# Minibinder against a TetR family transcriptional regulator (Actinomycetes)

Target, TetR family transcriptional regulator: MVADYPDTGDLAADLHTQLTAVIDLLTPPDRSPVVGLIAEALHDPDLAQELRERLIRPRIAQFKERMRQAQLSGQVAADADLDLAVDLVYGPLYHRLVFHLGMPDARELKSLVAYALRALGPTSSAR

Starting binder, 64 residues: SEEEEKDFEKLKKKYGKRGQNQVKKVIDGDPELKALSDEELAEVIKEMYAQFERLLREMVRLSR

Backbone model:
């Protein structure tokens, strides 16, 4: 298990590694007790709070720290909204999970990461 | 570390029953799993518990 968010200098690879670990906890969704726990949390505020505090918020914090480093190196726009970056990168995974659309395989995940970084990267019009 | 193992054991005590209940729900809800041999089912159950424990380990790691 990756102890910290990867920082290899290759942002796309670092995101891919972390997102793969998330997907592995949820796959296959119909046989995952972790998916079952998440579903239970929708109607259990104490469980939802524990998952938010112990899993979700710290994971978001590590993602944002990696993204801040990418902003300093110019791989992510200096003015990018990192809260929206969280939604952009993680949102598609939970969309696919909730609606049984199939979790991304490694190739699809690589494409998802590439699209997200293109959206978050500096542009000639972002002045 | 000793602190991480203590935290993991606390999470197992707190959520172990929920994990067991989710494994039971998966099995009860899946006719293909009910049709497996005892040996095949044991391997599936083992993997489900391993996945649940990986979640608890991630919670410990993220608390550091």
């Amino acid at each position: 298990m990756v102890a910290d968010y990867p920082d290899t200098g290759d942002l796309a690879a670092d995101l891919h590694t972390q997102l793969t670990a998330v997907i592995d906890l949820l796959t296959p969704p119909d046989r995952s007790p972790v998916v079952g726990l998440i579903a239970e949390a929708l109607h259990d505020p104490d469980l939802a709070q524990e998952l938010r505090e112990r899993l979700i918020r710290p994971r978001i914090a590590q993602f944002k720290e990696r993204m801040r480093q990418a902003q300093l190196s110019g791989q992510v726009a200096a003015d990018a909204d990192l809260d929206l970056a969280v939604d952009l990168v993680y949102g598609p995974l939970y969309h696919r999970l909730v609606f049984h659309l199939g979790m991304p395989d490694a190739r699809e995940l690589k494409s998802l990461v590439a699209y997200a970084l293109r959206a978050l990267g500096p542009t000639s019009s972002a002045r | 570390s000793e602190e991480e193992e203590k935290d993991f054991e606390k999470l197992k005590k707190k959520y172990g029953k929920r994990g067991q209940n989710q494994v039971k729900k998966v099995i009860d809800g899946d006719p293909e799993l009910k049709a497996l041999s005892d040996e095949e089912l044991a391997e599936v159950i083992k993997e489900m518990y391993a996945q649940f424990e990986r979640l608890l380990r991630e919670m410990v790691r993220l608390s550091r």

All structures here are computed models, and whether a mutation strengthens, weakens or leaves binding unchanged is likewise a computed judgment, not a laboratory measurement.

## G19F and M48F

The first candidate changes two binder residues. G19, on helix 1, has no steady contact with the target. M48, on helix 3, packs against the target's P33. Both become phenylalanine, so one position gains a side chain where it had none, and the other trades a flexible chain for an aromatic ring.

Predicted affinity is higher than for the starting design, and the candidate becomes the current lead, carrying both mutations forward.

In the model, F19 now packs on target P33 and V34, while F48 stays on P33. Nearby, binder V26 also reaches P33, and Y15 gains an H-bond to target E50. There are losses too: R18 no longer packs on target L37 and L47, and D30 loses its salt bridge with target R31. The likely benefit is more nonpolar surface around P33 and V34, though the pair doesn't show how much each ring contributes.

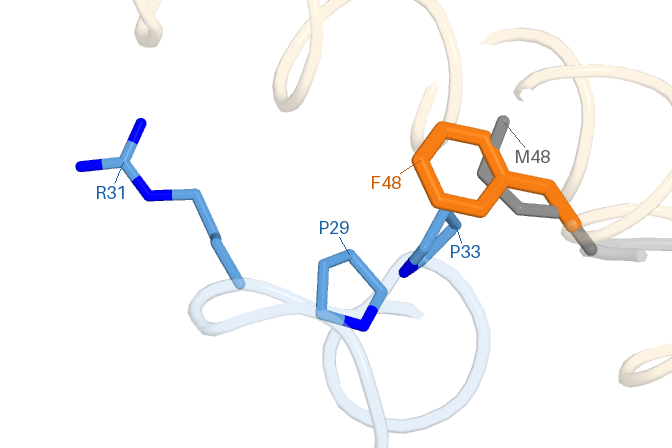
Close-up of M48F, with the old side chain in gray, the new one in orange and target residues P29, R31 and P33 in blue. Here and below, any dashes link polar atoms that lie close in one sampled model; the text goes by what most predictions agree on, which may be fewer bonds.

## F48W and Q51F

Both mutations are on helix 3. In the current lead, F48 packs on target P33. Q51 is a polar contact point: its side chain H-bonds to the backbone of target L25 and T27 and to S32, and it also packs on V34. The candidate puts a larger aromatic at 48 and replaces the polar side chain at 51 with a nonpolar ring.

By the model, this candidate is less likely to bind, and the current lead stays in place.

The new side chains touch plenty of target. W48 packs on P29, R31, S32 and P33 and H-bonds to the backbone of D30, while F51 packs on L25, T27, P28, P29 and V34. What disappears is the set of H-bonds made by Q51, which phenylalanine can't replace. That loss may outweigh the added packing, but the two mutations aren't separated here.

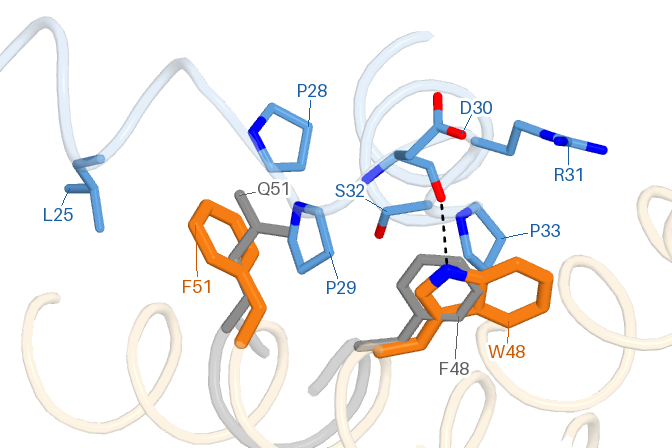
Close-up of F48W and Q51F with target residues L25, P28, P29, D30, R31, S32 and P33.

## F19V and V23F

Here the bulk on helix 1 moves by one turn. F19 packs on target P33 and V34, and V23 packs on P33. The candidate makes 19 the smaller valine and 23 the larger phenylalanine.

Predicted affinity is lower, so the current lead is unchanged.

V19 now packs on target L37 instead of P33 and V34, and F23 finds no steady contact at all. Binder Q22 and V26 also lose their packing on P33, although R18 picks up contacts with E40 and L47. A ring at 23 doesn't seem to stand in for the one at 19, but the pair leaves open which mutation costs more.

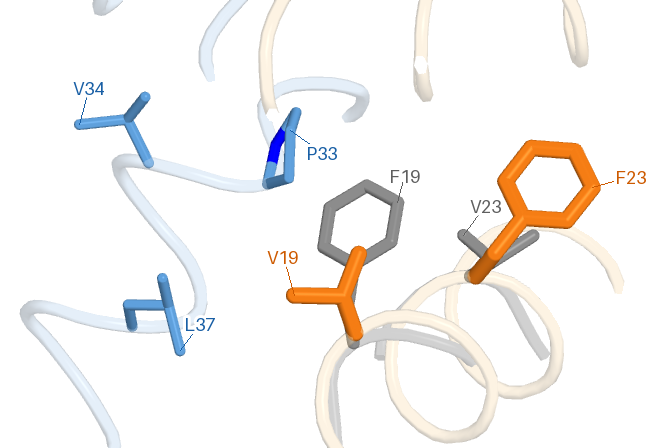
Close-up of F19V and V23F with target residues P33, V34 and L37.

## L11K and F48Q

L11, on helix 1, packs on target R54. F48, on helix 3, packs on target P33. Both nonpolar side chains become polar ones, a positively charged lysine at 11 and a neutral glutamine at 48.

The model puts this candidate far below the current lead in predicted affinity, and neither mutation is kept.

The prediction doesn't settle on a reliable placement of the binder, so there are no new contacts to interpret. Lysine would bring a positive charge towards the positively charged R54, and glutamine is a poorer nonpolar partner for proline. Either could contribute, and the result can't be assigned to one of them.

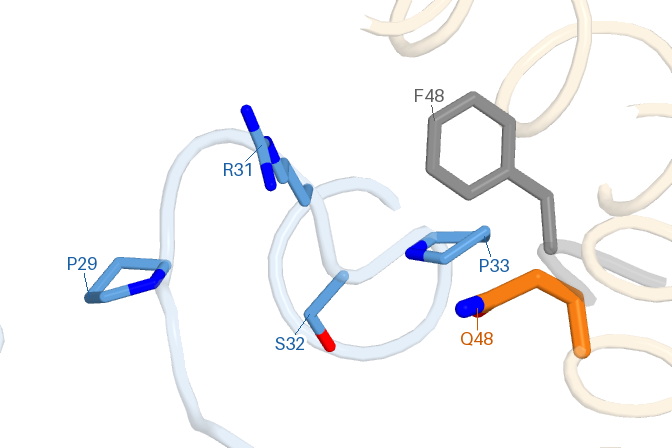
Close-up of F48Q with target residues P29, R31, S32 and P33.

## M59G

This is a single mutation near the end of helix 3. M59 packs on target L51, R54 and L55. Glycine removes the side chain entirely.

The predicted loss of affinity is large, and M59 stays in the current lead.

G59 keeps only slight contact with target R54, L55, P58 and R59. Its neighbors suffer as well: binder L62 no longer packs on L55, and S63 loses its H-bond to R54. New contacts from K14, R18 and F19 on helix 1 don't make up for this. The simplest reading is that this patch needs the bulk of a nonpolar side chain, which glycine lacks.

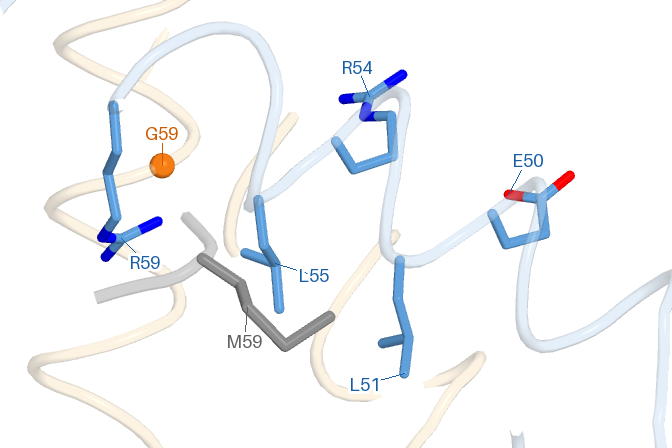
Close-up of M59G with target residues E50, L51, R54, L55 and R59.

## Q22R and F48M

Q22, on helix 1, packs on target P33, G36 and L37 and H-bonds to E40. F48 packs on P33. The candidate puts a positively charged arginine at 22 and returns 48 to the methionine of the starting design.

It is less likely to bind than the current lead, by the model, so Q22 and F48 remain.

On paper little is lost. R22 keeps all three packing contacts and turns the H-bond to E40 into a salt bridge, and M48 still packs on P33. Binder D30 and L33 even gain contacts with target R31. The contacts don't explain the drop, and the two mutations can't be told apart here.

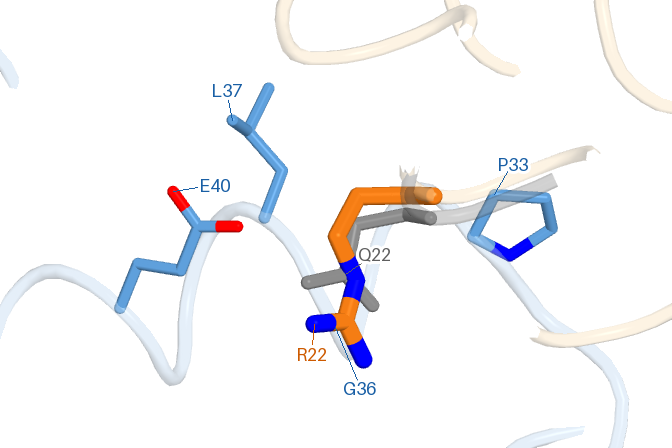
Close-up of Q22R with target residues P33, G36, L37 and E40.

## K14I and Q22N

Both positions are on helix 1. K14 forms a salt bridge with target E50. Q22 packs on P33, G36 and L37 and H-bonds to E40. Isoleucine removes the charge at 14, while asparagine at 22 keeps the same chemical group on a shorter side chain.

Predicted affinity falls a long way, and the current lead stands.

I14 has no steady contact with the target. N22 keeps the H-bond to E40 and the packing on P33 and G36 but no longer reaches L37. The charged network around it also thins: D7 loses its salt bridge with target R54, and Y15 its H-bond to E50. Losing a positive charge opposite E50 is a plausible part of the cost, though Q22N may add to it.

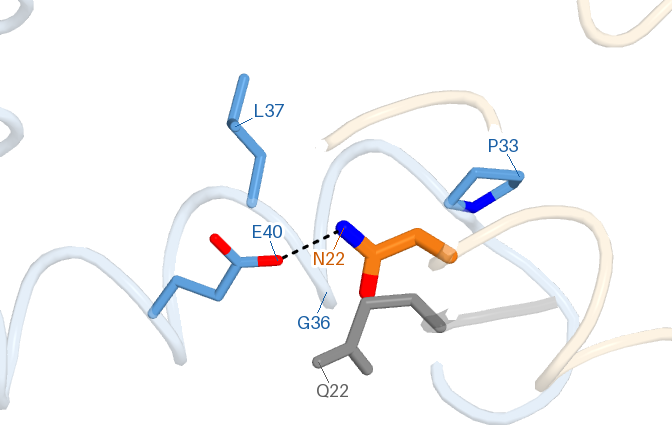
Close-up of Q22N with target residues P33, G36, L37 and E40.

## R54I and L55M

These are neighboring binder residues on helix 3, not to be confused with the target's own R54 and L55. Binder R54 lightly touches target D24 and L25, and binder L55 packs on L25. The candidate makes 54 nonpolar and swaps one nonpolar side chain for another at 55.

The model sees practically no difference in binding, and the current lead is kept as it is.

I54 now packs on target M1, and M55 packs on I38 instead of L25. Binder D30 and E32 both gain salt bridges with target R31. Since the original arginine makes only slight contact, its loss may simply matter little, but a gain and a loss that cancel would look the same.

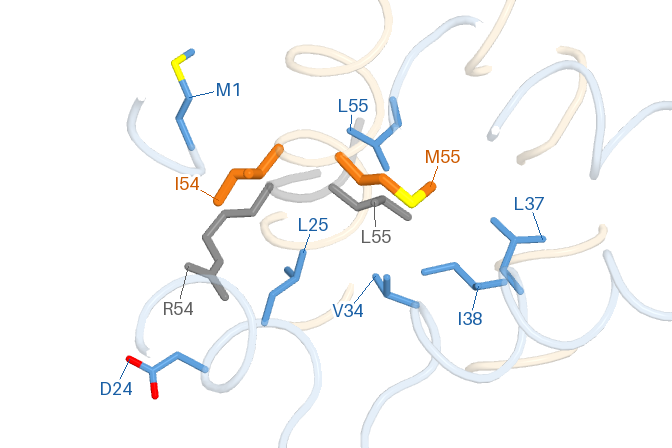
Close-up of R54I and L55M with target residues M1, D24, L25, V34, L37, I38 and L55.

## S63R

S63 is close to the end of helix 3, where it H-bonds to target R54. Arginine is much larger and carries a positive charge.

This candidate has lower predicted affinity, and S63 is retained.

R63 packs on target R54, but the two positive charges now sit close together and the H-bond is gone. Binder M59 also loses its contact with target L55. Repulsion between like charges is the likely reason.

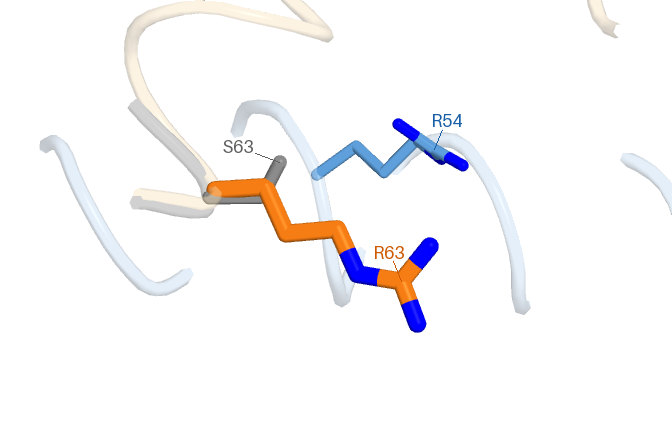
Close-up of S63R with target residue R54.

## Q22F

Position 22 is changed alone this time. Q22 packs on target P33, G36 and L37 and H-bonds to E40. Phenylalanine offers a large nonpolar ring with no H-bonding group.

The predicted drop in affinity is large, and the current lead keeps Q22.

F22 packs on R31, S32, P33 and G36, but contact with L37 and the H-bond to E40 are both gone. The surrounding packing shifts too: F19 leaves V34, V23 leaves P33, and V26 leaves R31. The ring probably is too bulky for this spot and displaces side chains that were well placed.

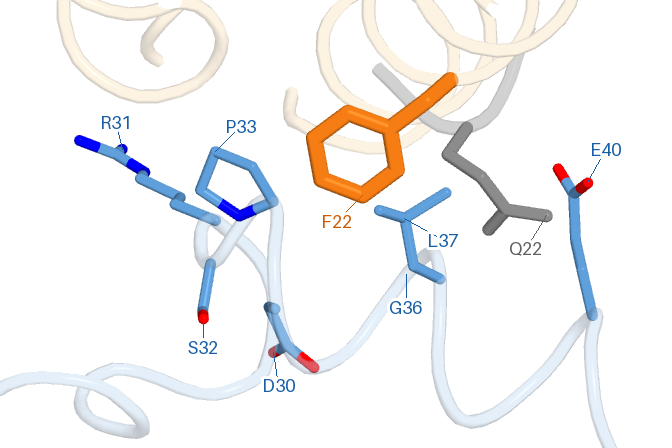
Close-up of Q22F with target residues D30, R31, S32, P33, G36, L37 and E40.

## F19I

F19 packs on target P33 and V34. Isoleucine is also nonpolar, but smaller and not aromatic, and here it is tested without any other mutation.

By the model, binding is less likely, so F19 stays.

I19 makes no steady contact with the target, and Q22 loses its packing on L37. Extra salt bridges from D30 and E32 to target R31 don't rescue the candidate. Being nonpolar is apparently not enough at 19; the larger ring seems to be needed to cover P33 and V34.

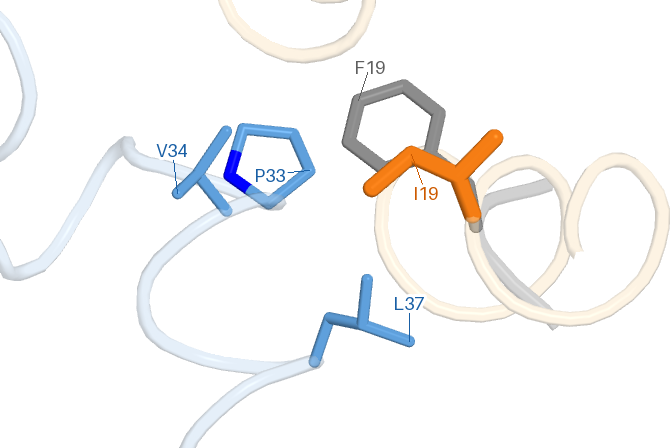
Close-up of F19I with target residues P33, V34 and L37.

## E58V

E58, on helix 3, forms a salt bridge with target R59. Valine removes the charge and leaves a small nonpolar side chain.

Predicted affinity is essentially unchanged, and the current lead keeps E58.

V58 only grazes target L25, L55 and R59, and M59 loses its contact with L55. The salt bridge with R59 therefore seems to contribute little overall.

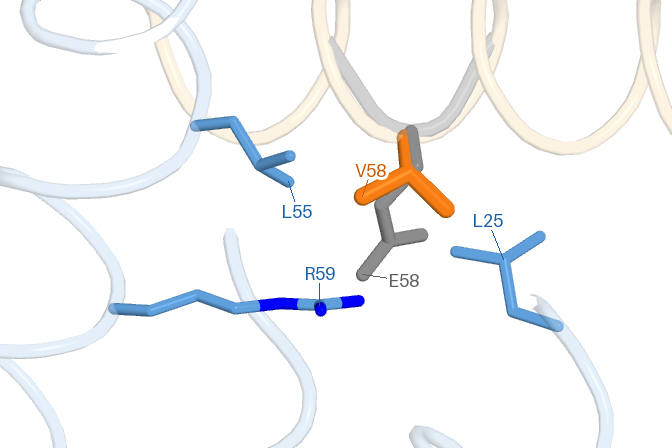
Close-up of E58V with target residues L25, L55 and R59.

## Q22M

Q22 again packs on target P33, G36 and L37 and H-bonds to E40. Methionine is similar in length and flexible, but can't replace glutamine's polar group.

The candidate comes out with lower predicted affinity, and Q22 remains in the current lead.

M22 packs on P33, G36 and E40, so much of the packing survives, but the H-bond to E40 does not. D30 and E32 gain salt bridges with target R31, while binder F52 loses contact with L37. Leaving E40 without a polar partner is the likely cost.

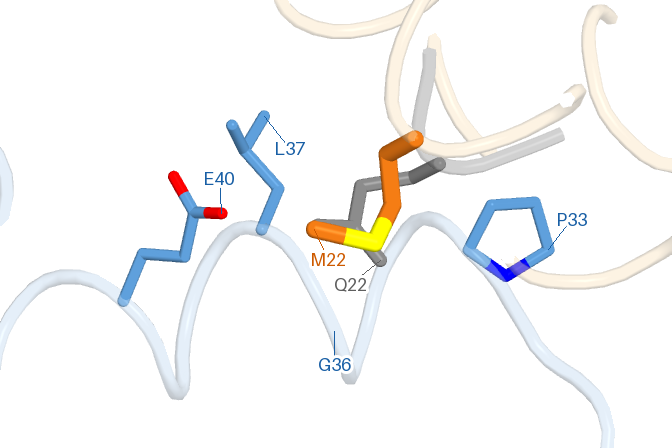
Close-up of Q22M with target residues P33, G36, L37 and E40.

## L55F

Binder L55, on helix 3, packs on target L25. Phenylalanine keeps the position nonpolar and adds a larger, aromatic side chain.

Predicted affinity is higher, and this becomes the current lead, now with F19, F48 and F55.

F55 packs on L25, V34, I38, L51 and L55 of the target, where leucine met only L25. Binder D30, E32 and L33 also gain contacts with target R31, while F52 loses L37. The larger ring probably fills a nonpolar pocket that leucine left partly empty.

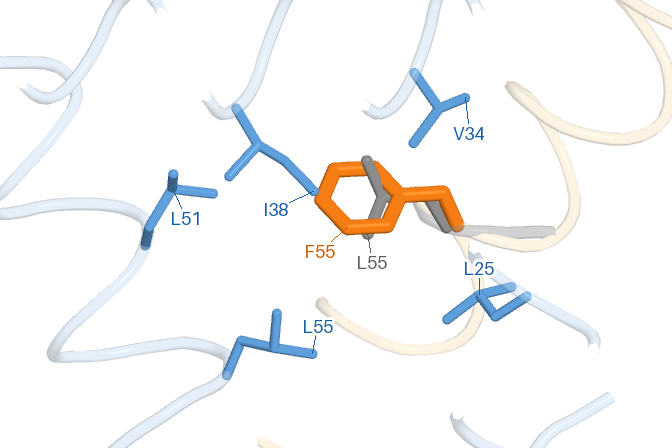
Close-up of L55F with target residues L25, V34, I38, L51 and L55.

## F55L and E58F

F55 packs on target L25, V34, I38, L51 and L55. E58 now packs on V2. The candidate returns 55 to leucine and places a phenylalanine one turn further along helix 3.

This candidate is much less likely to bind, by the model, and both original residues stay.

L55 is back to touching only L25, and F58 makes no steady contact. Binder M59 also loses target L55. Restoring leucine alone would recreate the previous lead, which is only plainly weaker by prediction, so E58F probably adds a cost of its own.

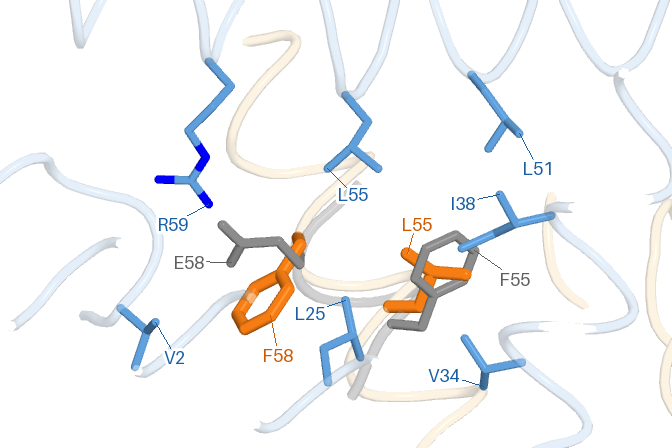
Close-up of F55L and E58F with target residues V2, L25, V34, I38, L51, L55 and R59.

## Q22R

Arginine returns to position 22, now as the only mutation and with F48 and F55 in place. Q22 packs on P33, G36 and L37 and H-bonds to E40.

Predicted affinity is lower once more, and Q22 is kept.

R22 holds the same packing and forms a salt bridge with E40, so the contacts again don't show why it does worse. The result does show that arginine is unfavorable here without any help from a change at 48.

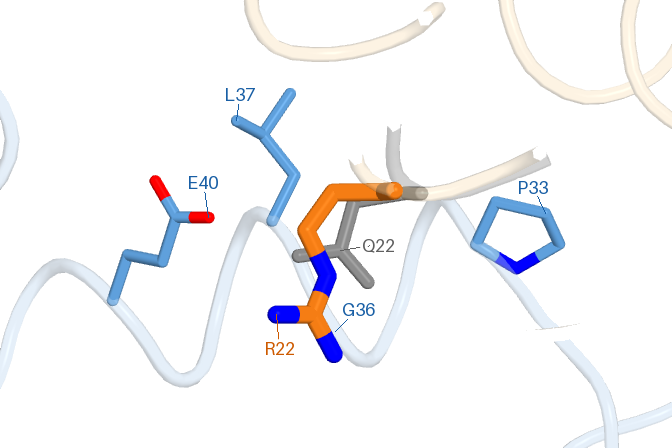
Close-up of Q22R with target residues P33, G36, L37 and E40.

## F55Y

F55 packs on target L25, V34, I38, L51 and L55. Tyrosine keeps the aromatic ring and adds a polar hydroxyl group.

The model predicts weaker binding, and F55 stays.

Y55 still packs on V34, I38 and L55 but loses L25 and L51. A polar group probably suits this nonpolar pocket poorly.

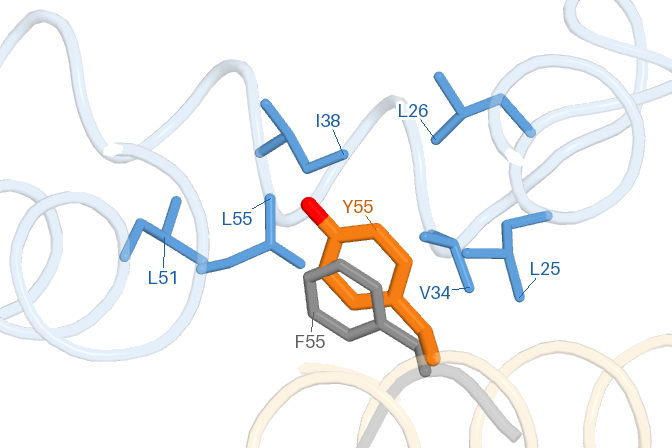
Close-up of F55Y with target residues L25, L26, V34, I38, L51 and L55.

## Final design

The best design overall is the current lead after L55F. It differs from the starting binder by G19F, M48F and L55F, and its predicted affinity is far higher than that of the start.

Final binder: SEEEEKDFEKLKKKYGKRFQNQVKKVIDGDPELKALSDEELAEVIKEFYAQFERFLREMVRLSR

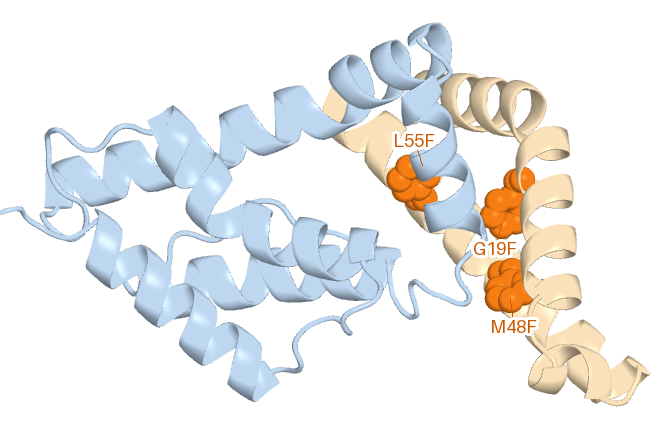
The whole final complex, with the target in pale blue, the binder in pale orange and the side chains that differ from the start as orange spheres.

## What this target wants from a binder

The predictions favor large nonpolar side chains on two faces of the binder. At 55, phenylalanine covers target L25, V34, I38, L51 and L55 better than leucine, and a tyrosine hydroxyl is unwelcome. At 19, phenylalanine covers P33 and V34, and isoleucine falls short. Phenylalanine also looks suitable at 48, against P33, but every change there came with another, so that preference is less certain. M59 needs its bulk against L51, R54 and L55.

Position 22 favors glutamine, which combines packing on P33, G36 and L37 with an H-bond to E40. Methionine, phenylalanine and arginine each do worse alone, and arginine shows that a salt bridge to E40 isn't automatically an improvement.

Polar partners also have their places. Q51, with its H-bonds to the target around L25 and S32, and K14, opposite E50, both look worth keeping, although each was changed only alongside another residue. Near target R54, the predictions disfavor added positive charge, as S63R shows. Position 58 tolerates valine as well as glutamate, while phenylalanine there looks risky.

Finally, contact counts can mislead. Salt bridges to target R31 appear in stronger and weaker candidates alike, and broad new packing doesn't guarantee a better prediction. What the model favors is a large side chain where the pocket is nonpolar, and a polar one where the target offers a partner.